Fitting a nanobody to a Streptomycetaceae carrier domain

The target, a carrier domain-containing protein from Streptomycetaceae, presents a largely helical site where hydrophobic side chains lie among polar and charged groups. A nanobody must cover the greasy surface without stranding the groups that need hydrogen bonds. All structures and binding effects here are model predictions, not experimental findings.

Target sequence: MDDQALVLELARELLDRPDLTMDEDFFSAGGDSITAMHLIGRLARQTGLRLRVAQIFANPTLRDLAASVEQVRATAEQASHAS

Starting nanobody: QVQLQESGGGLVQAGGSLRLSCAASGGTSSLLLMAWFRQAPGKAREFAAGIVISDGFTDYEDSVKGRFTISRDNAKNTMYLQMNSLKPEDTAVYYCAAVSLSGGGGLKNPGSYKYWGKGTQVTVSS

Residues are numbered sequentially along each chain, without an antibody scheme. Each mutant is built on and compared with the template, the best design so far. Replacements are always in the binder.

1. Q: Binder Leu32 (CDR1) rests against target Phe57, while the binder's own Phe57 (CDR2) lies on target Ala54 and Ala58. What does L32M+F57Y do? A: The mutant is predicted to bind better and becomes the template. Met32 reaches target Ser33 as well as Phe57, Tyr57 covers the same alanines, and binder Leu101 gains a backbone hydrogen bond with target Ser33. A closer fit around that serine may help, but neither replacement can be credited alone.

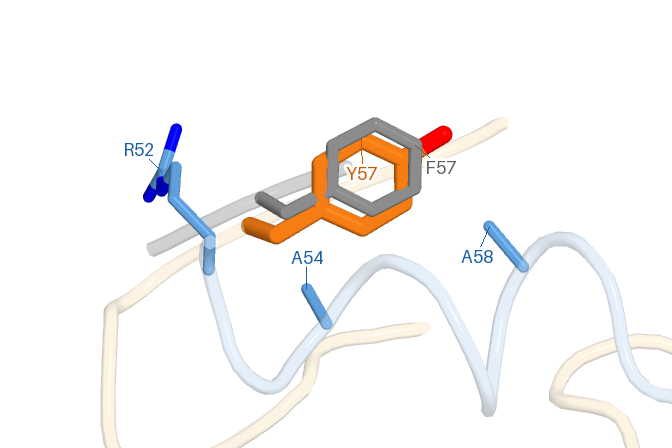
F57Y beside target Arg52, Ala54 and Ala58, with the old side chain gray, the new one orange and the target blue. Each close-up shows one of several predicted models, with close polar atoms joined by dashes; the text counts only contacts that most of the models share.

2. Q: Binder Ser54 (CDR2) only grazes target Val53. How does S54A fare? A: Predicted affinity is about the same, and the template stays. The alanine makes no lasting contact, so the hydroxyl probably contributes little.

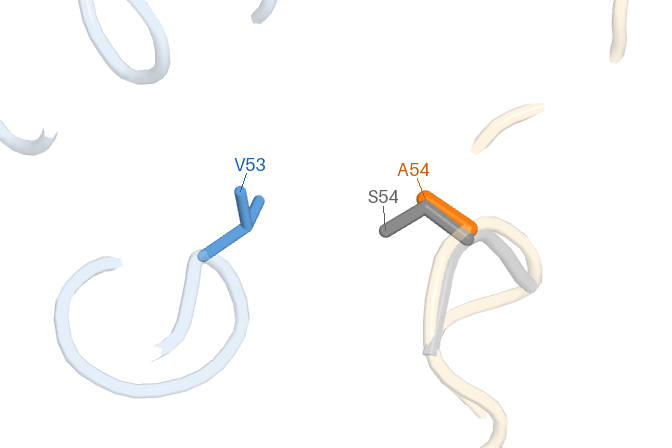
S54A with target Val53.

3. Q: Binder Asp55 (CDR2) forms a salt bridge with target Arg52 and hydrogen-bonds to it through its own backbone. It also bonds to the backbone of target Ala54. What follows from D55S? A: The mutant is far less likely to bind, by the model, and is dropped. No reliable bound arrangement emerges, probably because serine lacks the carboxylate that pairs with the arginine.

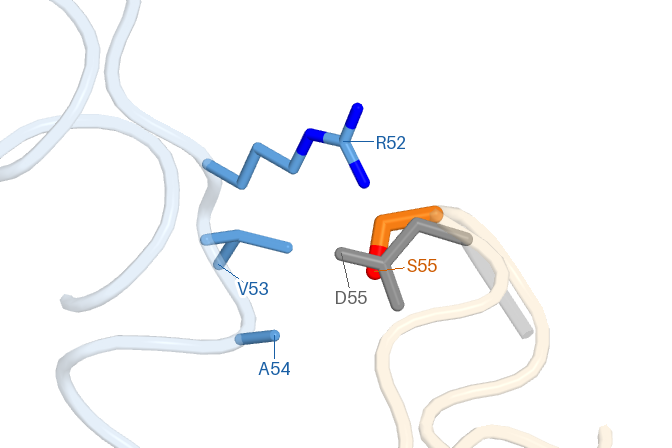
D55S with target Arg52, Val53 and Ala54.

4. Q: Binder Tyr57 covers target Ala54 and Ala58. Binder Leu101 (CDR3) touches target Ile34 and Met37 and shares a backbone hydrogen bond with Ser33. What about Y57F+L101M? A: Predicted affinity hardly moves, so the template is kept. Both new residues preserve these contacts, and binder Met32 now meets target Met37. An aromatic ring at 57 and a nonpolar chain at 101 appear sufficient, though opposing effects could cancel.

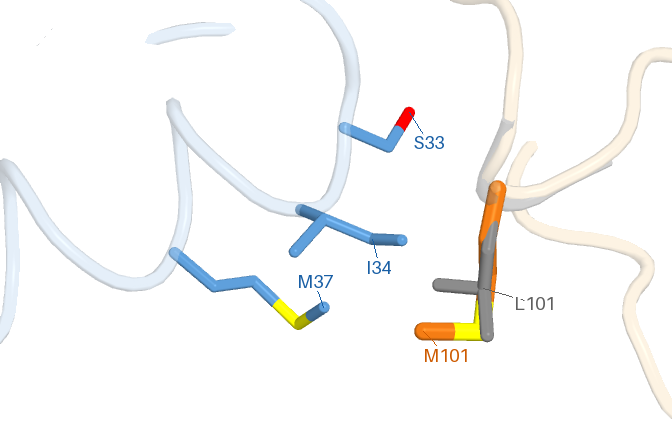
L101M with target Ser33, Ile34 and Met37.

5. Q: Binder Lys114 (CDR3) has no lasting contact with the target. What is the effect of K114D? A: Predicted affinity is higher, and this mutant becomes the template. Asp114 makes no lasting contact either, so the interface does not explain the gain. The charge reversal might act through loop shape or longer-range electrostatics.

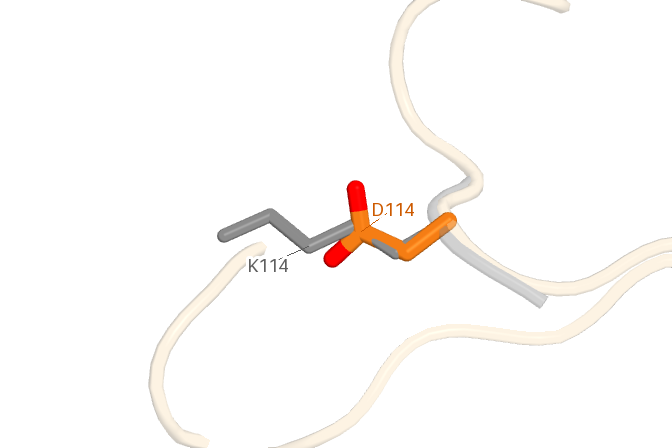
K114D, with no target residue near enough to draw.

6. Q: Binder Val52 (CDR2) sits against target Ala54 and Phe57. How does V52Y compare? A: It is predicted to bind far worse and is discarded. The model cannot place it with confidence, which suggests that an aromatic ring is too bulky for the space valine fills.

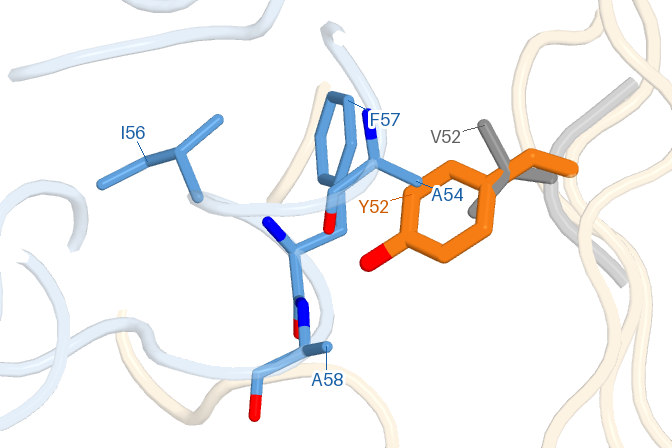
V52Y laid onto the template's pose, with target Ala54, Ile56, Phe57 and Ala58.

7. Q: Binder Asp55 still pairs with target Arg52 and bonds to the Ala54 backbone. What does D55N do? A: Predicted affinity is far lower, and aspartate stays. No dependable complex is found. Asparagine has nearly the same shape but is neutral, so this result and the serine one both point to the negative charge.

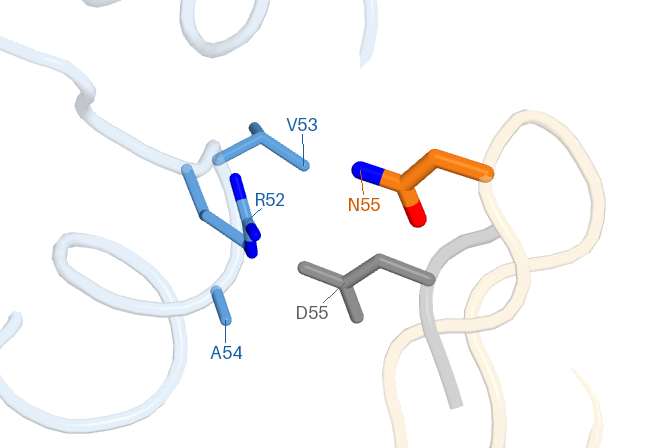
D55N with target Arg52, Val53 and Ala54.

8. Q: In the template carrying Asp114, binder Ser54 still just brushes target Val53. What does S54A do here? A: The model again sees about the same likelihood of binding, and serine is retained. Ala54 has no persistent partner, consistent with a peripheral position.

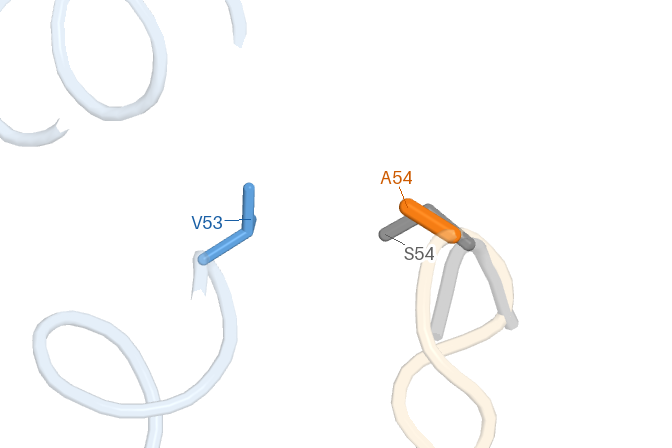
S54A beside target Val53.

9. Q: Binder Gly106 (CDR3) lightly skims target Phe27, Phe57 and Pro60. What comes of G106Y? A: The mutant is predicted to bind about as well, leaving the template unchanged. The ring settles on target Ala58, Asn59 and Pro60. There seems to be room here, but the added contact may only offset the lost flexibility of glycine.

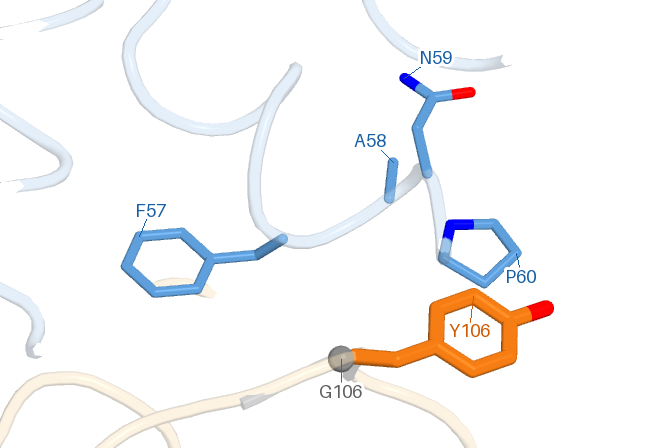
G106Y with target Phe57, Ala58, Asn59 and Pro60.

10. Q: Binder Tyr57 lies over target Ala54 and Ala58, and binder Gly104 (CDR3) is in faint contact with target Phe27 and Ser33. How does Y57D+G104A fare? A: By the model, it is far less likely to bind, so it is set aside. Its placement is uncertain. Aspartate may suit the nonpolar alanines poorly, or the added methyl may strain the loop; the pair cannot tell us which.

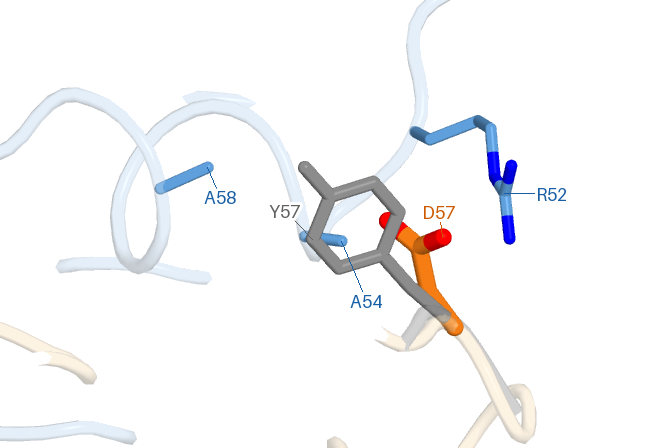
Y57D laid onto the template's pose, with target Arg52, Ala54 and Ala58.

11. Q: Binder Leu101 touches target Met37 and bonds backbone to backbone with Ser33, while binder Gly105 (CDR3) grazes target Phe27 and Phe57. What about L101D+G105E? A: Far lower affinity is predicted, and neither replacement is kept. The model finds no convincing complex. Both put carboxylates beside hydrophobic side chains, where shedding water is costly, and either could be responsible.

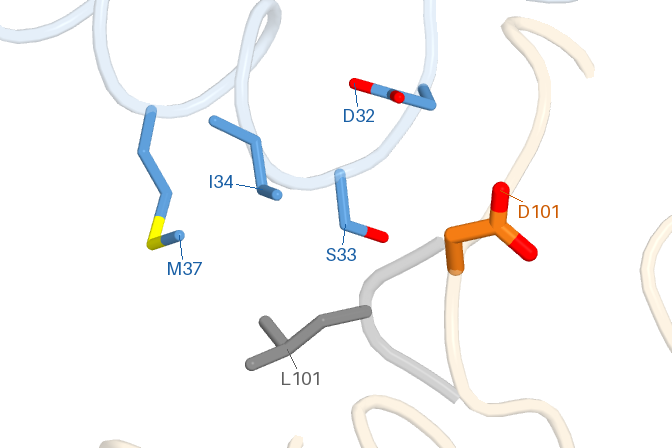
L101D laid onto the template's pose, with target Asp32, Ser33, Ile34 and Met37.

12. Q: With binder Leu101 making those same contacts to target Ser33 and Met37, what does L101P do? A: Predicted affinity is essentially level, and leucine stays. Pro101 gives up Met37 but rests on target Ile34 and makes backbone hydrogen bonds with Ser33 and Ile34. Proline has no backbone NH, so the carbonyl is presumably the group that matters here.

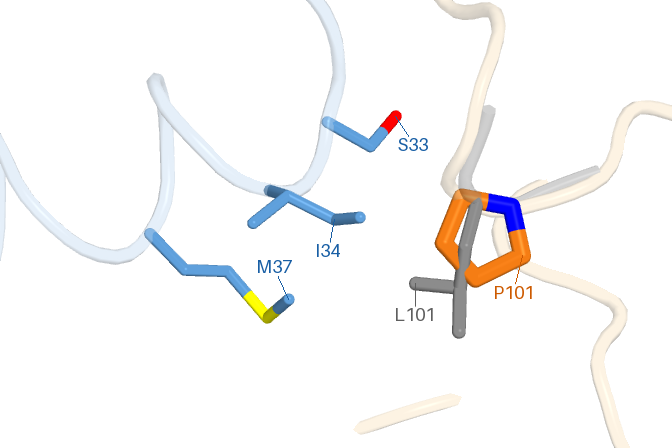
L101P with target Ser33, Ile34 and Met37.

13. Q: Binder Val52 contacts target Ala54 and Phe57. How does V52F turn out? A: The mutant is predicted to bind far worse and is not adopted. Phe52 keeps both partners and, like binder Met32, reaches target Val53, while the backbones of binder Ser100 and Leu101 gain bonds to target Ser33 and Ile34, respectively. However, binder Asp55 loses its hydrogen bonds to target Arg52 and Ala54, and binder Tyr57 leaves target Ala58. The ring seems to pry CDR2 out of place, so bulk is the likely problem for tyrosine too.

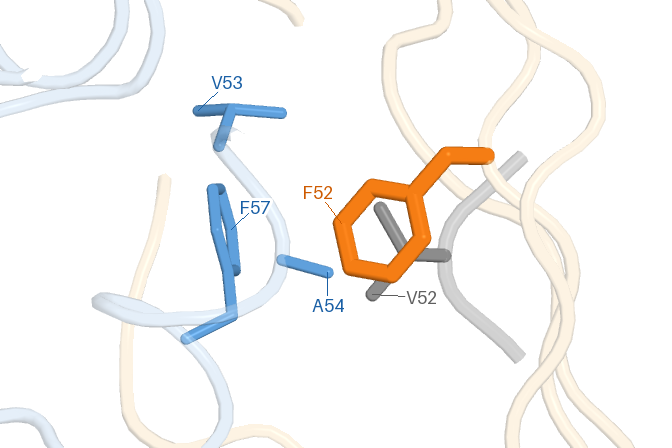
V52F with target Val53, Ala54 and Phe57.

14. Q: Binder Leu107 (CDR3) shares a backbone hydrogen bond with target Phe57. What is the result of L107Y? A: Binding is far less likely, by the model, and the template stands. No trustworthy pose results. A backbone contact alone does not explain this, though the larger side chain may shift the loop that presents it.

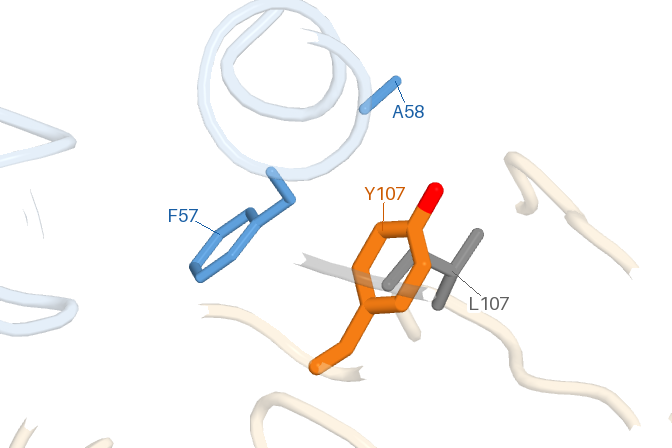
L107Y with target Phe57 and Ala58.

15. Q: Binder Met32 leans on target Ser33 and Phe57. What happens with M32A? A: This mutant is predicted to bind better and takes over as the template. Ala32 only brushes Ser33, but binder Leu101 gains a backbone hydrogen bond with target Ile34. The smaller side chain may let CDR3 settle closer to the helix.

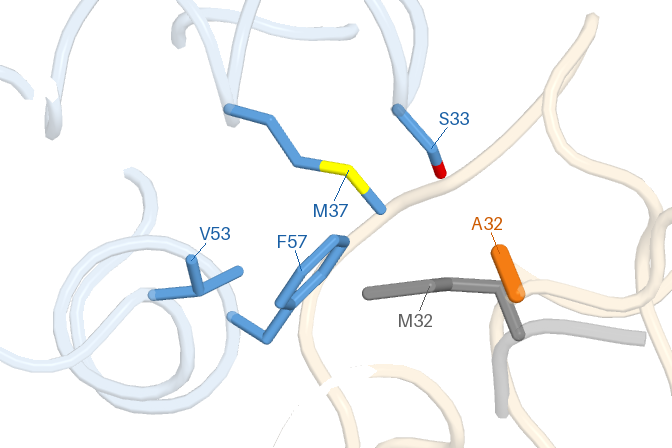
M32A with target Ser33, Met37, Val53 and Phe57.

16. Q: Binder Gly103 (CDR3) uses its backbone to hydrogen-bond with both the backbone and side chain of target Ser33. What does G103E do? A: Predicted affinity is far lower, so glycine remains. The model offers no reliable placement. Glutamate may crowd this close approach or be repelled by nearby target Asp32.

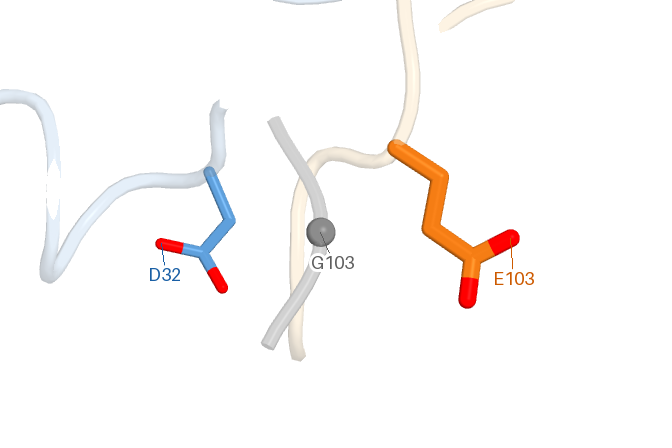
G103E with target Asp32.

The best design overall is mutant 15, which differs from the start by L32A+F57Y+K114D. It is predicted to bind far better than the starting nanobody, with a confidently modelled interface.

Final nanobody: QVQLQESGGGLVQAGGSLRLSCAASGGTSSLALMAWFRQAPGKAREFAAGIVISDGYTDYEDSVKGRFTISRDNAKNTMYLQMNSLKPEDTAVYYCAAVSLSGGGGLKNPGSYDYWGKGTQVTVSS

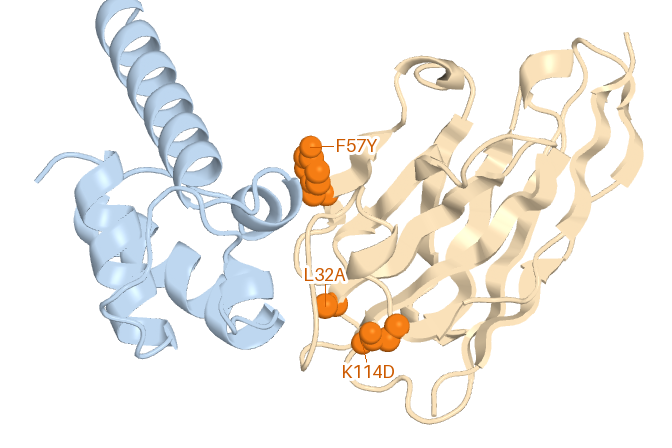
The final complex, with the target pale blue, the binder pale orange and side chains that differ from the start as orange spheres.

The predictions favor a binder that combines a charged anchor with close backbone pairing. Target Arg52 calls for a carboxylate, supplied by binder Asp55. Target Ser33 and Ile34 pair with the CDR3 backbone, served by glycine at 103 and a nonpolar residue at 101, where leucine, proline and apparently methionine all fit. Target Phe57 is held by binder Leu33, a compact Val52 and the backbone of Leu107, while an aromatic ring at binder 57 covers target Ala54.

The model also prefers alanine to methionine at binder 32 and, for unclear reasons, aspartate to lysine at 114. It is indifferent to the replacements tried at 54 and 106. It disfavors aromatic rings at 52, tyrosine at 107, neutral replacements at 55 and glutamate at 103. Acidic side chains facing the hydrophobic surface also look unfavorable, although those appear only in paired replacements.